Researcher: The target is methionyl-tRNA formyltransferase from Lactobacillales.

Target sequence: MDFAVNVHASLLPKHRGGAPIHYALIQGDEEAGVTIMEMVKEMDAGDMISRRSIPITDEDNVGTLFEKLAIVGRDLLLDTLPGYLAGEIQPEPQDPSQVTFSPNIKPEEEKLDWNKTNRQLFNQIRGMNPWPVAHTFLKEDRFKIYEALPVEGQGAPGEILSIGKKELIVATAEGALSLKQVQPAGKPKMDITSFLNGVGRTLTVGERFGD

Starting binder: MKDAAIFDGIFKGYKLRFLLDVDNLTIGVFIRRTEENPSELDHTIEYSEEAKNPGLRRFFEDALEGFIKLIEKAAQ

Folding the sequences together gives this model.
Amino acid sequence: MDFAVNVHASLLPKHRGGAPIHYALIQGDEEAGVTIMEMVKEMDAGDMISRRSIPITDEDNVGTLFEKLAIVGRDLLLDTLPGYLAGEIQPEPQDPSQVTFSPNIKPEEEKLDWNKTNRQLFNQIRGMNPWPVAHTFLKEDRFKIYEALPVEGQGAPGEILSIGKKELIVATAEGALSLKQVQPAGKPKMDITSFLNGVGRTLTVGERFGD
Amino acid sequence: MKDAAIFDGIFKGYKLRFLLDVDNLTIGVFIRRTEENPSELDHTIEYSEEAKNPGLRRFFEDALEGFIKLIEKAAQ
């Protein structure tokens, strides 16, 4: 028996392209998933044989979703192909009105815009962790942020609102972020406590992240 | 079009090829019958620089594992 199928890491017709897992996080989707589809010439456009979803939780980032979706893809193949090969599954065309595209992340998309909400930036940060990693600027140097959590707070976008022993809170357009893991220019990745005790020990409330 | 990973295998009367396409985050799965019938999987895997990402490798390798199990079950 000869056949060919594609295994794609999205809930097609959403997220055609190379970065479906990144964009599921960045856009704040509630679910991610895998689609098995028939092979055709057009990118990710084959009729859908089966799909399986999992929830995205606030603990997820790109790394955790890749791990989860790898297992989903394996299990979906095991559950799908026998019935497909027996002619028991009718592939379903993708609805063209529901198609979205998630091409590979471009370098300019890695930059954080503090004029977004805390939730949008949380999603962007986790949607690029562990790669390609979101960044901002601090005193004109590139500053990578691997992990941050949304918290309450109000201030000018990018403004440092609070500095504590284990805490660095930065205002967004709506709410704030508590930075947890960062990488200053020329330094290794570190937790926020290490940053504040070292490179960041001279930071003061009211200083601003950004251009 | 650049294949970040290529698996070629022969197992229990089937010839298999898996191709990881990072521009579409898609695994192409190709299978055909063959008269070669090794009882244990005979295979090669080649990874390009684009597949150095551990998440991509895991996604690819778990799909392979699932499909090999299907072949094994079908051969009972």

Modeller: All structures and binding effects here are predicted from computer models, not measured.

Researcher: What do the binder mutations I27H, R33W and E65Q do together?

Modeller: Predicted binding is much weaker, so the starting design remains the incumbent. In it, binder Ile27 pairs its backbone with target Val7, Arg33 hydrogen-bonds to target Asp2, and Glu65 grazes target Arg74. The mutant cannot be placed reliably, and no single mutation can be blamed.

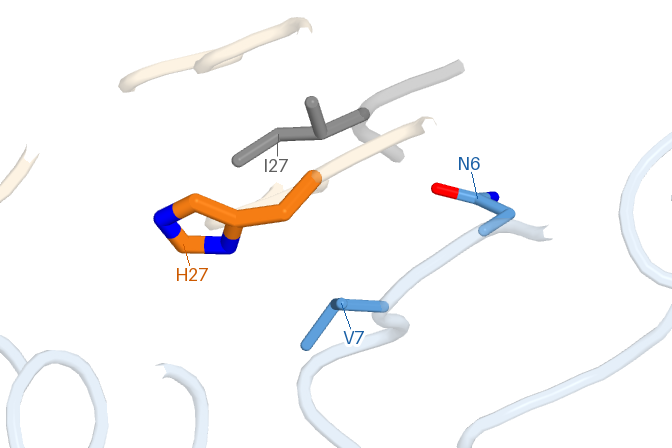
I27H beside target Asn6 and Val7, with the old side chain gray, the new one orange and target residues blue. The close-ups each come from a single predicted structure, whose polar contacts are dashed; the text counts only contacts that most of the models share.

Researcher: What about N53L, in a binder loop?

Modeller: It is predicted to be neutral and is not kept. Leucine rests against target Trp131 as asparagine does, so extra hydrophobicity seems to add little here.

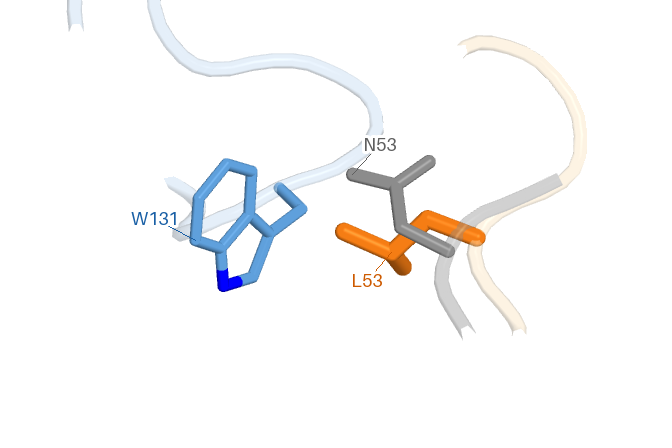
N53L beside target Trp131.

Researcher: And I31R, N53E and L70Q?

Modeller: They are expected to reduce affinity sharply, and no dependable complex emerges. In the incumbent, Ile31 lies against target Phe3, Asn53 against target Trp131, and Leu70 against target Leu78, Leu81 and Pro82. Charged or polar replacements plausibly suit these nonpolar surfaces poorly, though their effects cannot be separated.

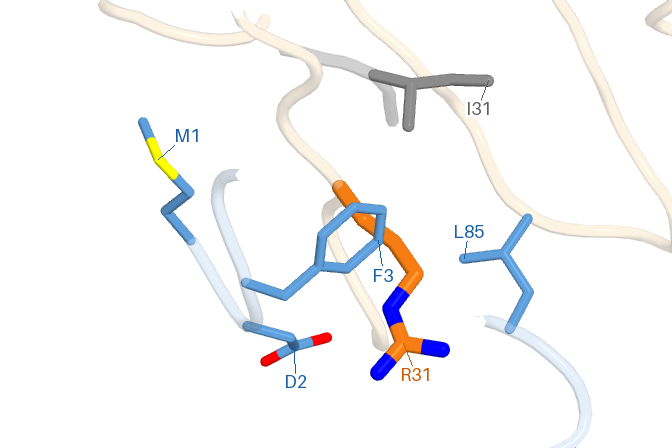
I31R with target Met1, Asp2, Phe3 and Leu85.

Researcher: How does G55Y, in the binder's helix, fare?

Modeller: Predicted binding is much stronger, and this mutant becomes the incumbent. Glycine only skims target Phe66 and Trp131, whereas tyrosine settles against both and reaches target Gly63, Glu67 and Pro130. Its large ring probably fills space that glycine leaves empty, burying aromatic and proline surfaces.

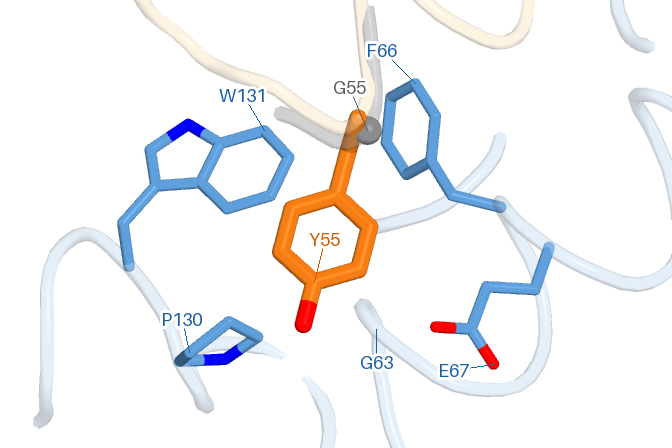
G55Y among target Gly63, Phe66, Glu67, Pro130 and Trp131.

Researcher: Suppose I31V, R33Q and A63M are added to that.

Modeller: Expected affinity is about the same, so they are set aside. Binder Val31 preserves the backbone pairing and packing with target Phe3. Gln33 gains hydrogen bonds to target Met1 and Asp2, and Met63 reaches target Val7, Gly73 and Arg74, where alanine makes little contact. More contacts need not mean a better design.

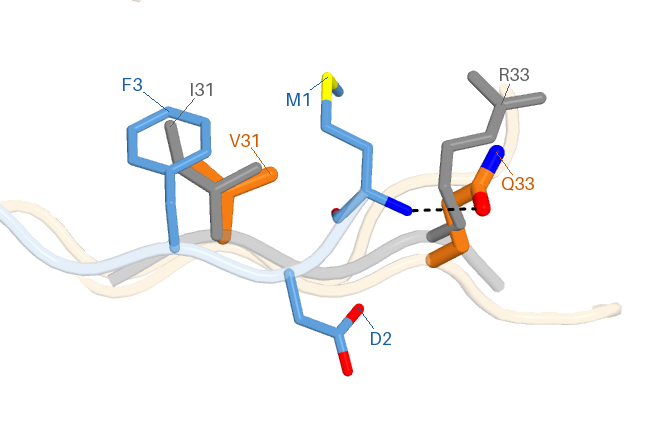
I31V and R33Q near target Met1, Asp2 and Phe3.

Researcher: What does F67L do?

Modeller: It is predicted to be strongly deleterious. Phe67 on the binder's helix leans on target Leu81, while leucine hardly reaches that residue or target Leu78. Binder Tyr55 also loses target Gly63 and Pro130, suggesting that in this sequence the smaller side chain changes how the helix sits.

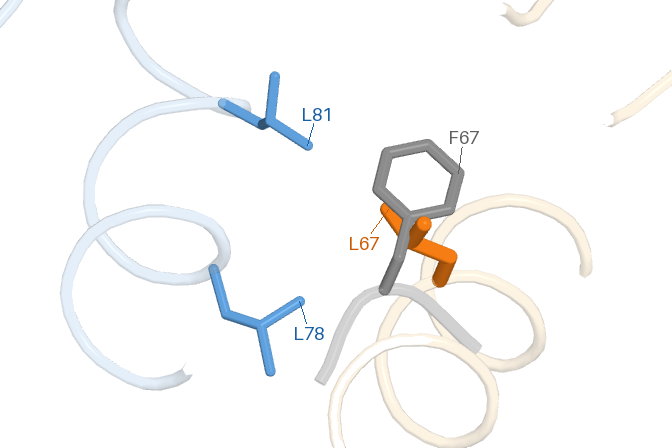
F67L beside target Leu78 and Leu81.

Researcher: And V29R, in the binder's third strand?

Modeller: Modelled binding is far weaker. Binder Val29 pairs its backbone with target Val5 and also nestles against it. A long, charged arginine is probably hard to accommodate there, although the mutant has no trustworthy pose to confirm that.

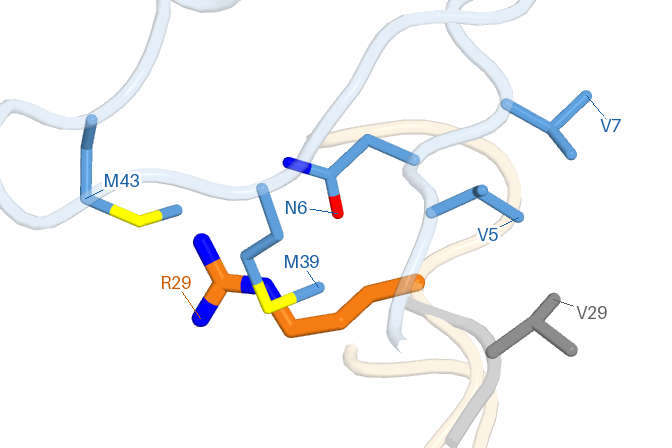
V29R laid onto the incumbent's pose, with target Val5, Asn6, Val7, Met39 and Met43.

Researcher: Back in the loop, what about N53T?

Modeller: It is expected to reduce affinity greatly. Binder Asn53 touches target Trp131, but threonine finds no lasting partner. Since leucine is tolerated, threonine's shorter, beta-branched shape may be the trouble, though the leucine comparison is made without binder Tyr55.

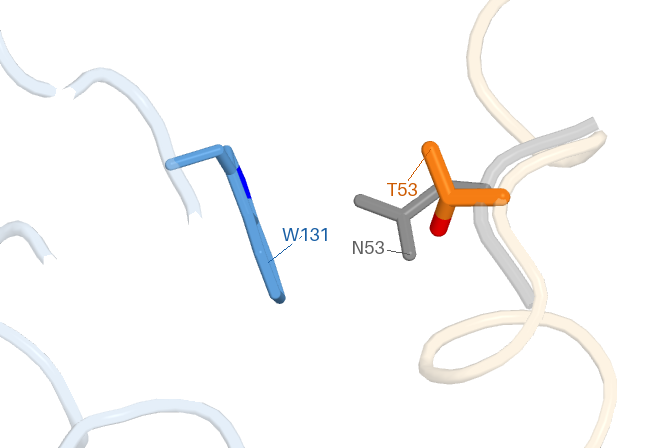
N53T beside target Trp131.

Researcher: How do N24K, I27Q and R32N compare?

Modeller: Together they are predicted to be highly deleterious. Binder position 24 loses its backbone hydrogen bond to target His8, and position 32 largely lets go of target Asp2. Gln27 still pairs with target Val7 but sets a polar group against it. Any of these could contribute.

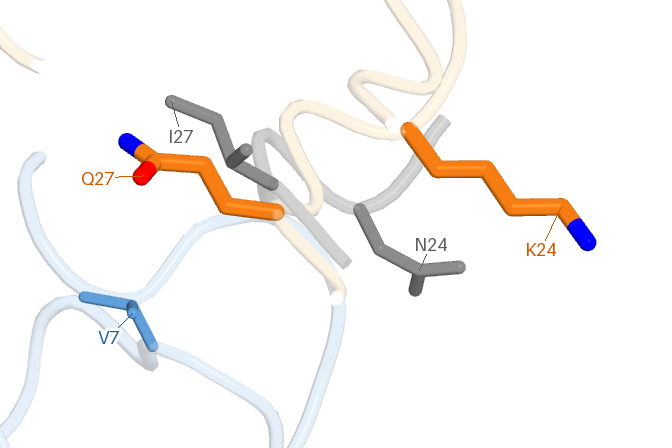
N24K and I27Q with target Val7, the old binder laid onto the new pose.

Researcher: What happens with R32Y alone?

Modeller: Predicted binding is weaker. This strand position exchanges contact with target Asp2 for contact with target Met1. Removing a positive charge near the aspartate may cost more than the ring's packing returns.

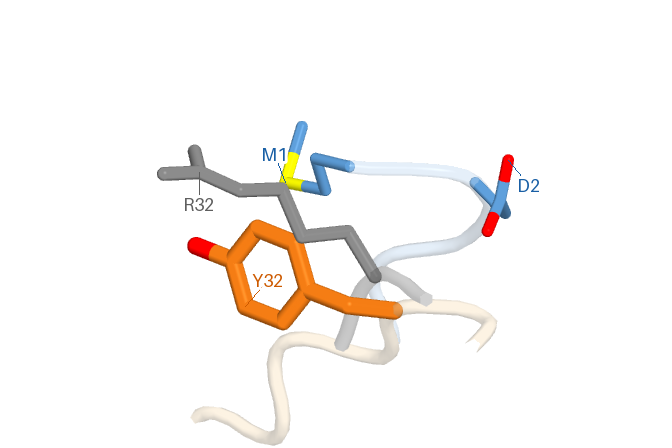
R32Y near target Met1 and Asp2.

Researcher: And L56A?

Modeller: That is expected to reduce affinity. Leu56 on the binder's helix lies against target Phe66, and alanine makes no stable contact, probably because it is too short to cover the ring.

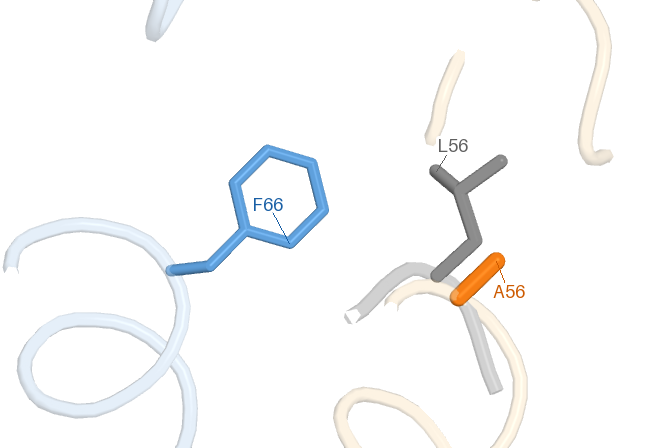
L56A beside target Phe66.

Researcher: What about Y55F, R58K and F59L, all in the helix?

Modeller: Computed binding is much weaker. Phe55 retains target Gly63, Phe66 and Glu67 but loses Pro130 and Trp131. Lys58 gives up arginine's contact with target Ala70, and Leu59 gives up phenylalanine's with target Ala9. Each replacement is conservative but shorter, so lost reach is a plausible cause; the tyrosine hydroxyl's share is not isolated.

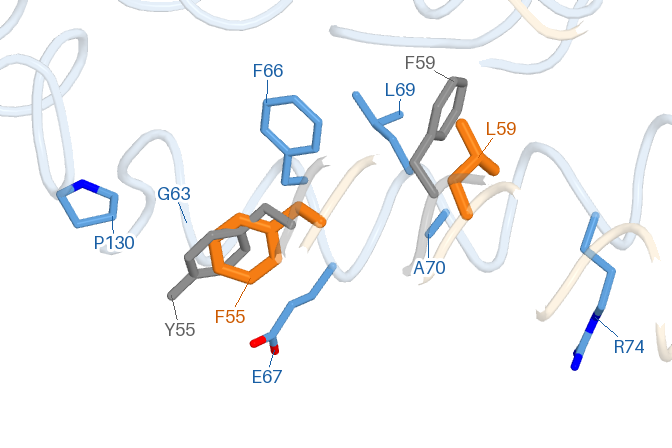
Y55F and F59L with target Gly63, Phe66, Glu67, Leu69, Ala70, Arg74 and Pro130.

Researcher: How does G66M fare?

Modeller: A large drop in affinity is predicted. Methionine extends from the helix onto target Arg74 and Leu78, which glycine scarcely meets. These added contacts do not explain the loss.

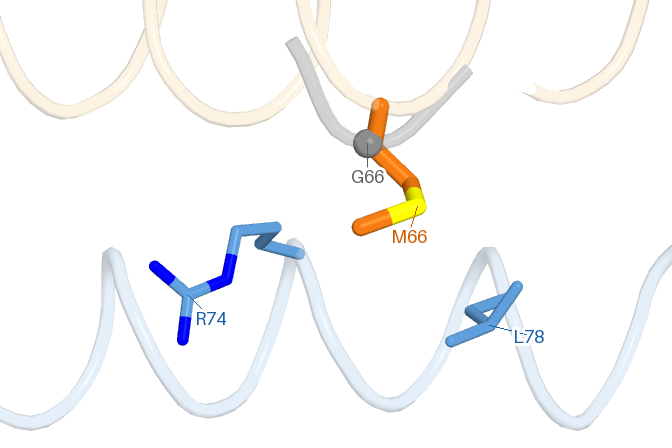
G66M beside target Arg74 and Leu78.

Researcher: And N24S and F30L combined with R32Y?

Modeller: The set is predicted to be neutral, and the G55Y mutant remains the incumbent. Ser24 keeps the backbone hydrogen bond to target His8 and touches target Met43. Leu30 keeps target Met39 but trades target Ala4 for Met1, and Tyr32 again moves from target Asp2 to Met1. Since R32Y alone does worse, its companions apparently compensate.

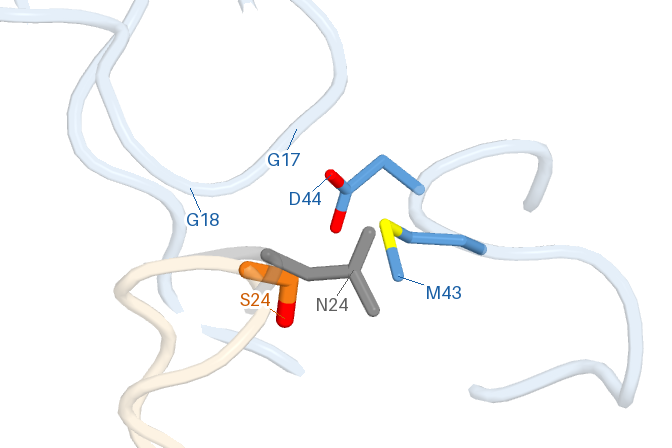
N24S with target Gly17, Gly18, Met43 and Asp44.

Researcher: What do D3I, F18M and F67L do together?

Modeller: They are expected to enhance affinity, and all three enter the new incumbent. Binder positions 3 and 18 have no persistent target contact before or after, while Leu67 leaves target Leu81 and just brushes target Leu77. Elsewhere, binder Val29 gains target Leu77 and binder Lys69 gains target Leu78, though binder Ile31 stops packing against target Phe3. Because F67L alone fares so badly, D3I, F18M or both may adjust the binder's own fold, but the contacts do not establish how.

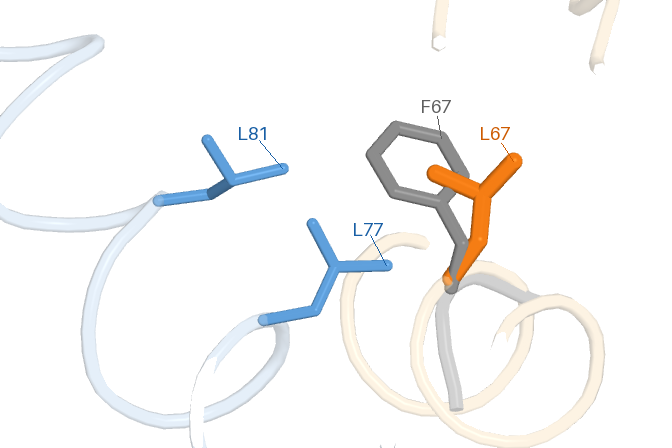
F67L beside target Leu77 and Leu81.

Researcher: On that background, what about V29I, D62N and K73R?

Modeller: Predicted binding is essentially unchanged, so none is kept. Ile29 retains backbone pairing with target Val5 and contact with target Leu77, though it no longer packs against Val5. Asn62 meets target Ala70 as aspartate does, and binder position 73 stays at the fringe of target Leu78.

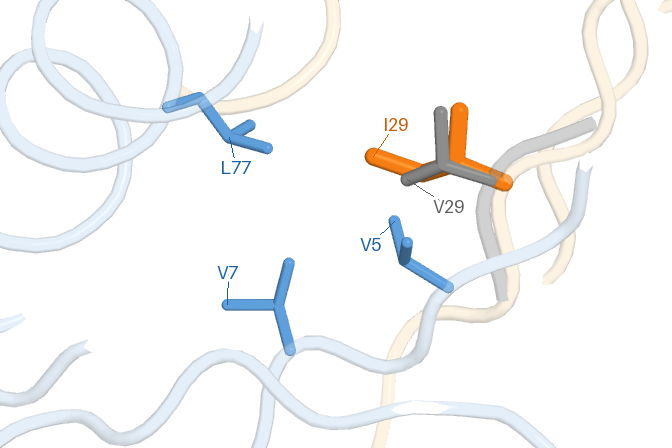
V29I with target Val5, Val7 and Leu77.

Researcher: And K69M?

Modeller: It is predicted to be neutral, and lysine stays. Both side chains lie against target Leu78, suggesting that lysine's hydrocarbon stem already supplies what methionine offers.

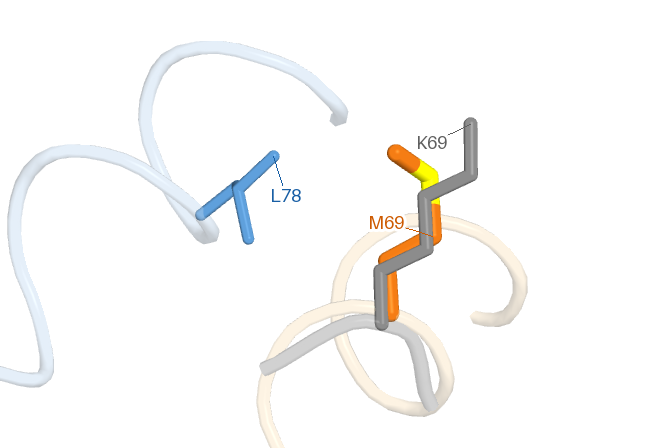
K69M beside target Leu78.

Researcher: What about D23E, I27V and D62E?

Modeller: Expected affinity hardly moves, and the incumbent stands. Glu23 and Val27 preserve the backbone hydrogen bonds to target Gly18 and Val7. Glu62 keeps target Ala70 and adds a salt bridge to target Arg74, with no net benefit for the set.

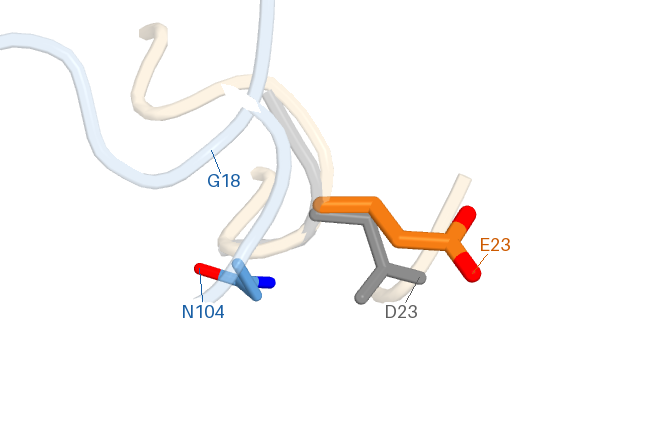
D23E near target Gly18 and Asn104.

Researcher: Which design is best overall?

Modeller: The one carrying D3I, F18M, G55Y and F67L, whose predicted binding is much stronger than the starting design's, with a confidently modelled interface.

Its sequence: MKIAAIFDGIFKGYKLRMLLDVDNLTIGVFIRRTEENPSELDHTIEYSEEAKNPYLRRFFEDALEGLIKLIEKAAQ

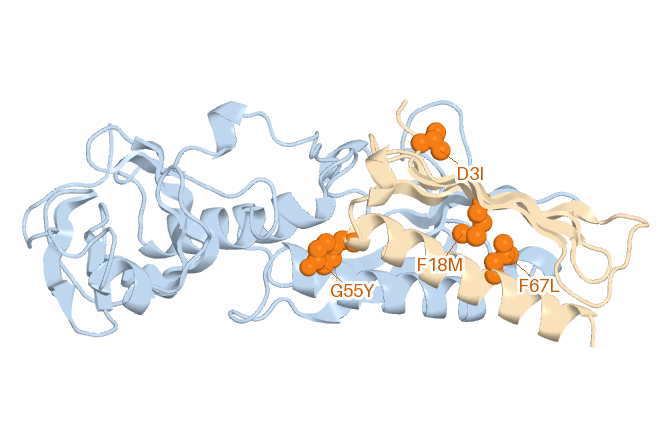
The final complex, with the target pale blue, the binder pale orange and side chains that differ from the start as orange spheres.

Researcher: What does this target want from a binder?

Modeller: The predictions favor a strand that pairs with the target's own, through the backbones of binder Ile27, Val29 and Ile31 opposite target Val7, Val5 and Phe3. Valine or isoleucine suits these positions, while every mutant with a polar or charged residue there does much worse, although only V29R is isolated. Nearby, binder Leu25 sits among target Ala9, Pro20, Ile21 and Phe66, and binder Thr26 hydrogen-bonds to target His8 and Asp44; neither is varied.

On the binder's helix, the clearest preference is tyrosine at 55, spanning target Phe66, Pro130 and Trp131, with leucine at 56 beside it. Binder Phe59 and Leu70 cover further nonpolar surface, but change only in combinations. Leucine at 67 is favored only alongside Ile3 and Met18.

The predictions argue against threonine at binder position 53, alanine at 56, methionine in place of Gly66, and tyrosine replacing Arg32 on its own. Added bulk is favored at the target's aromatic patch, but extra contacts around target Arg74 bring no predicted gain in the mutants that reach for it from positions 62, 63 or 66.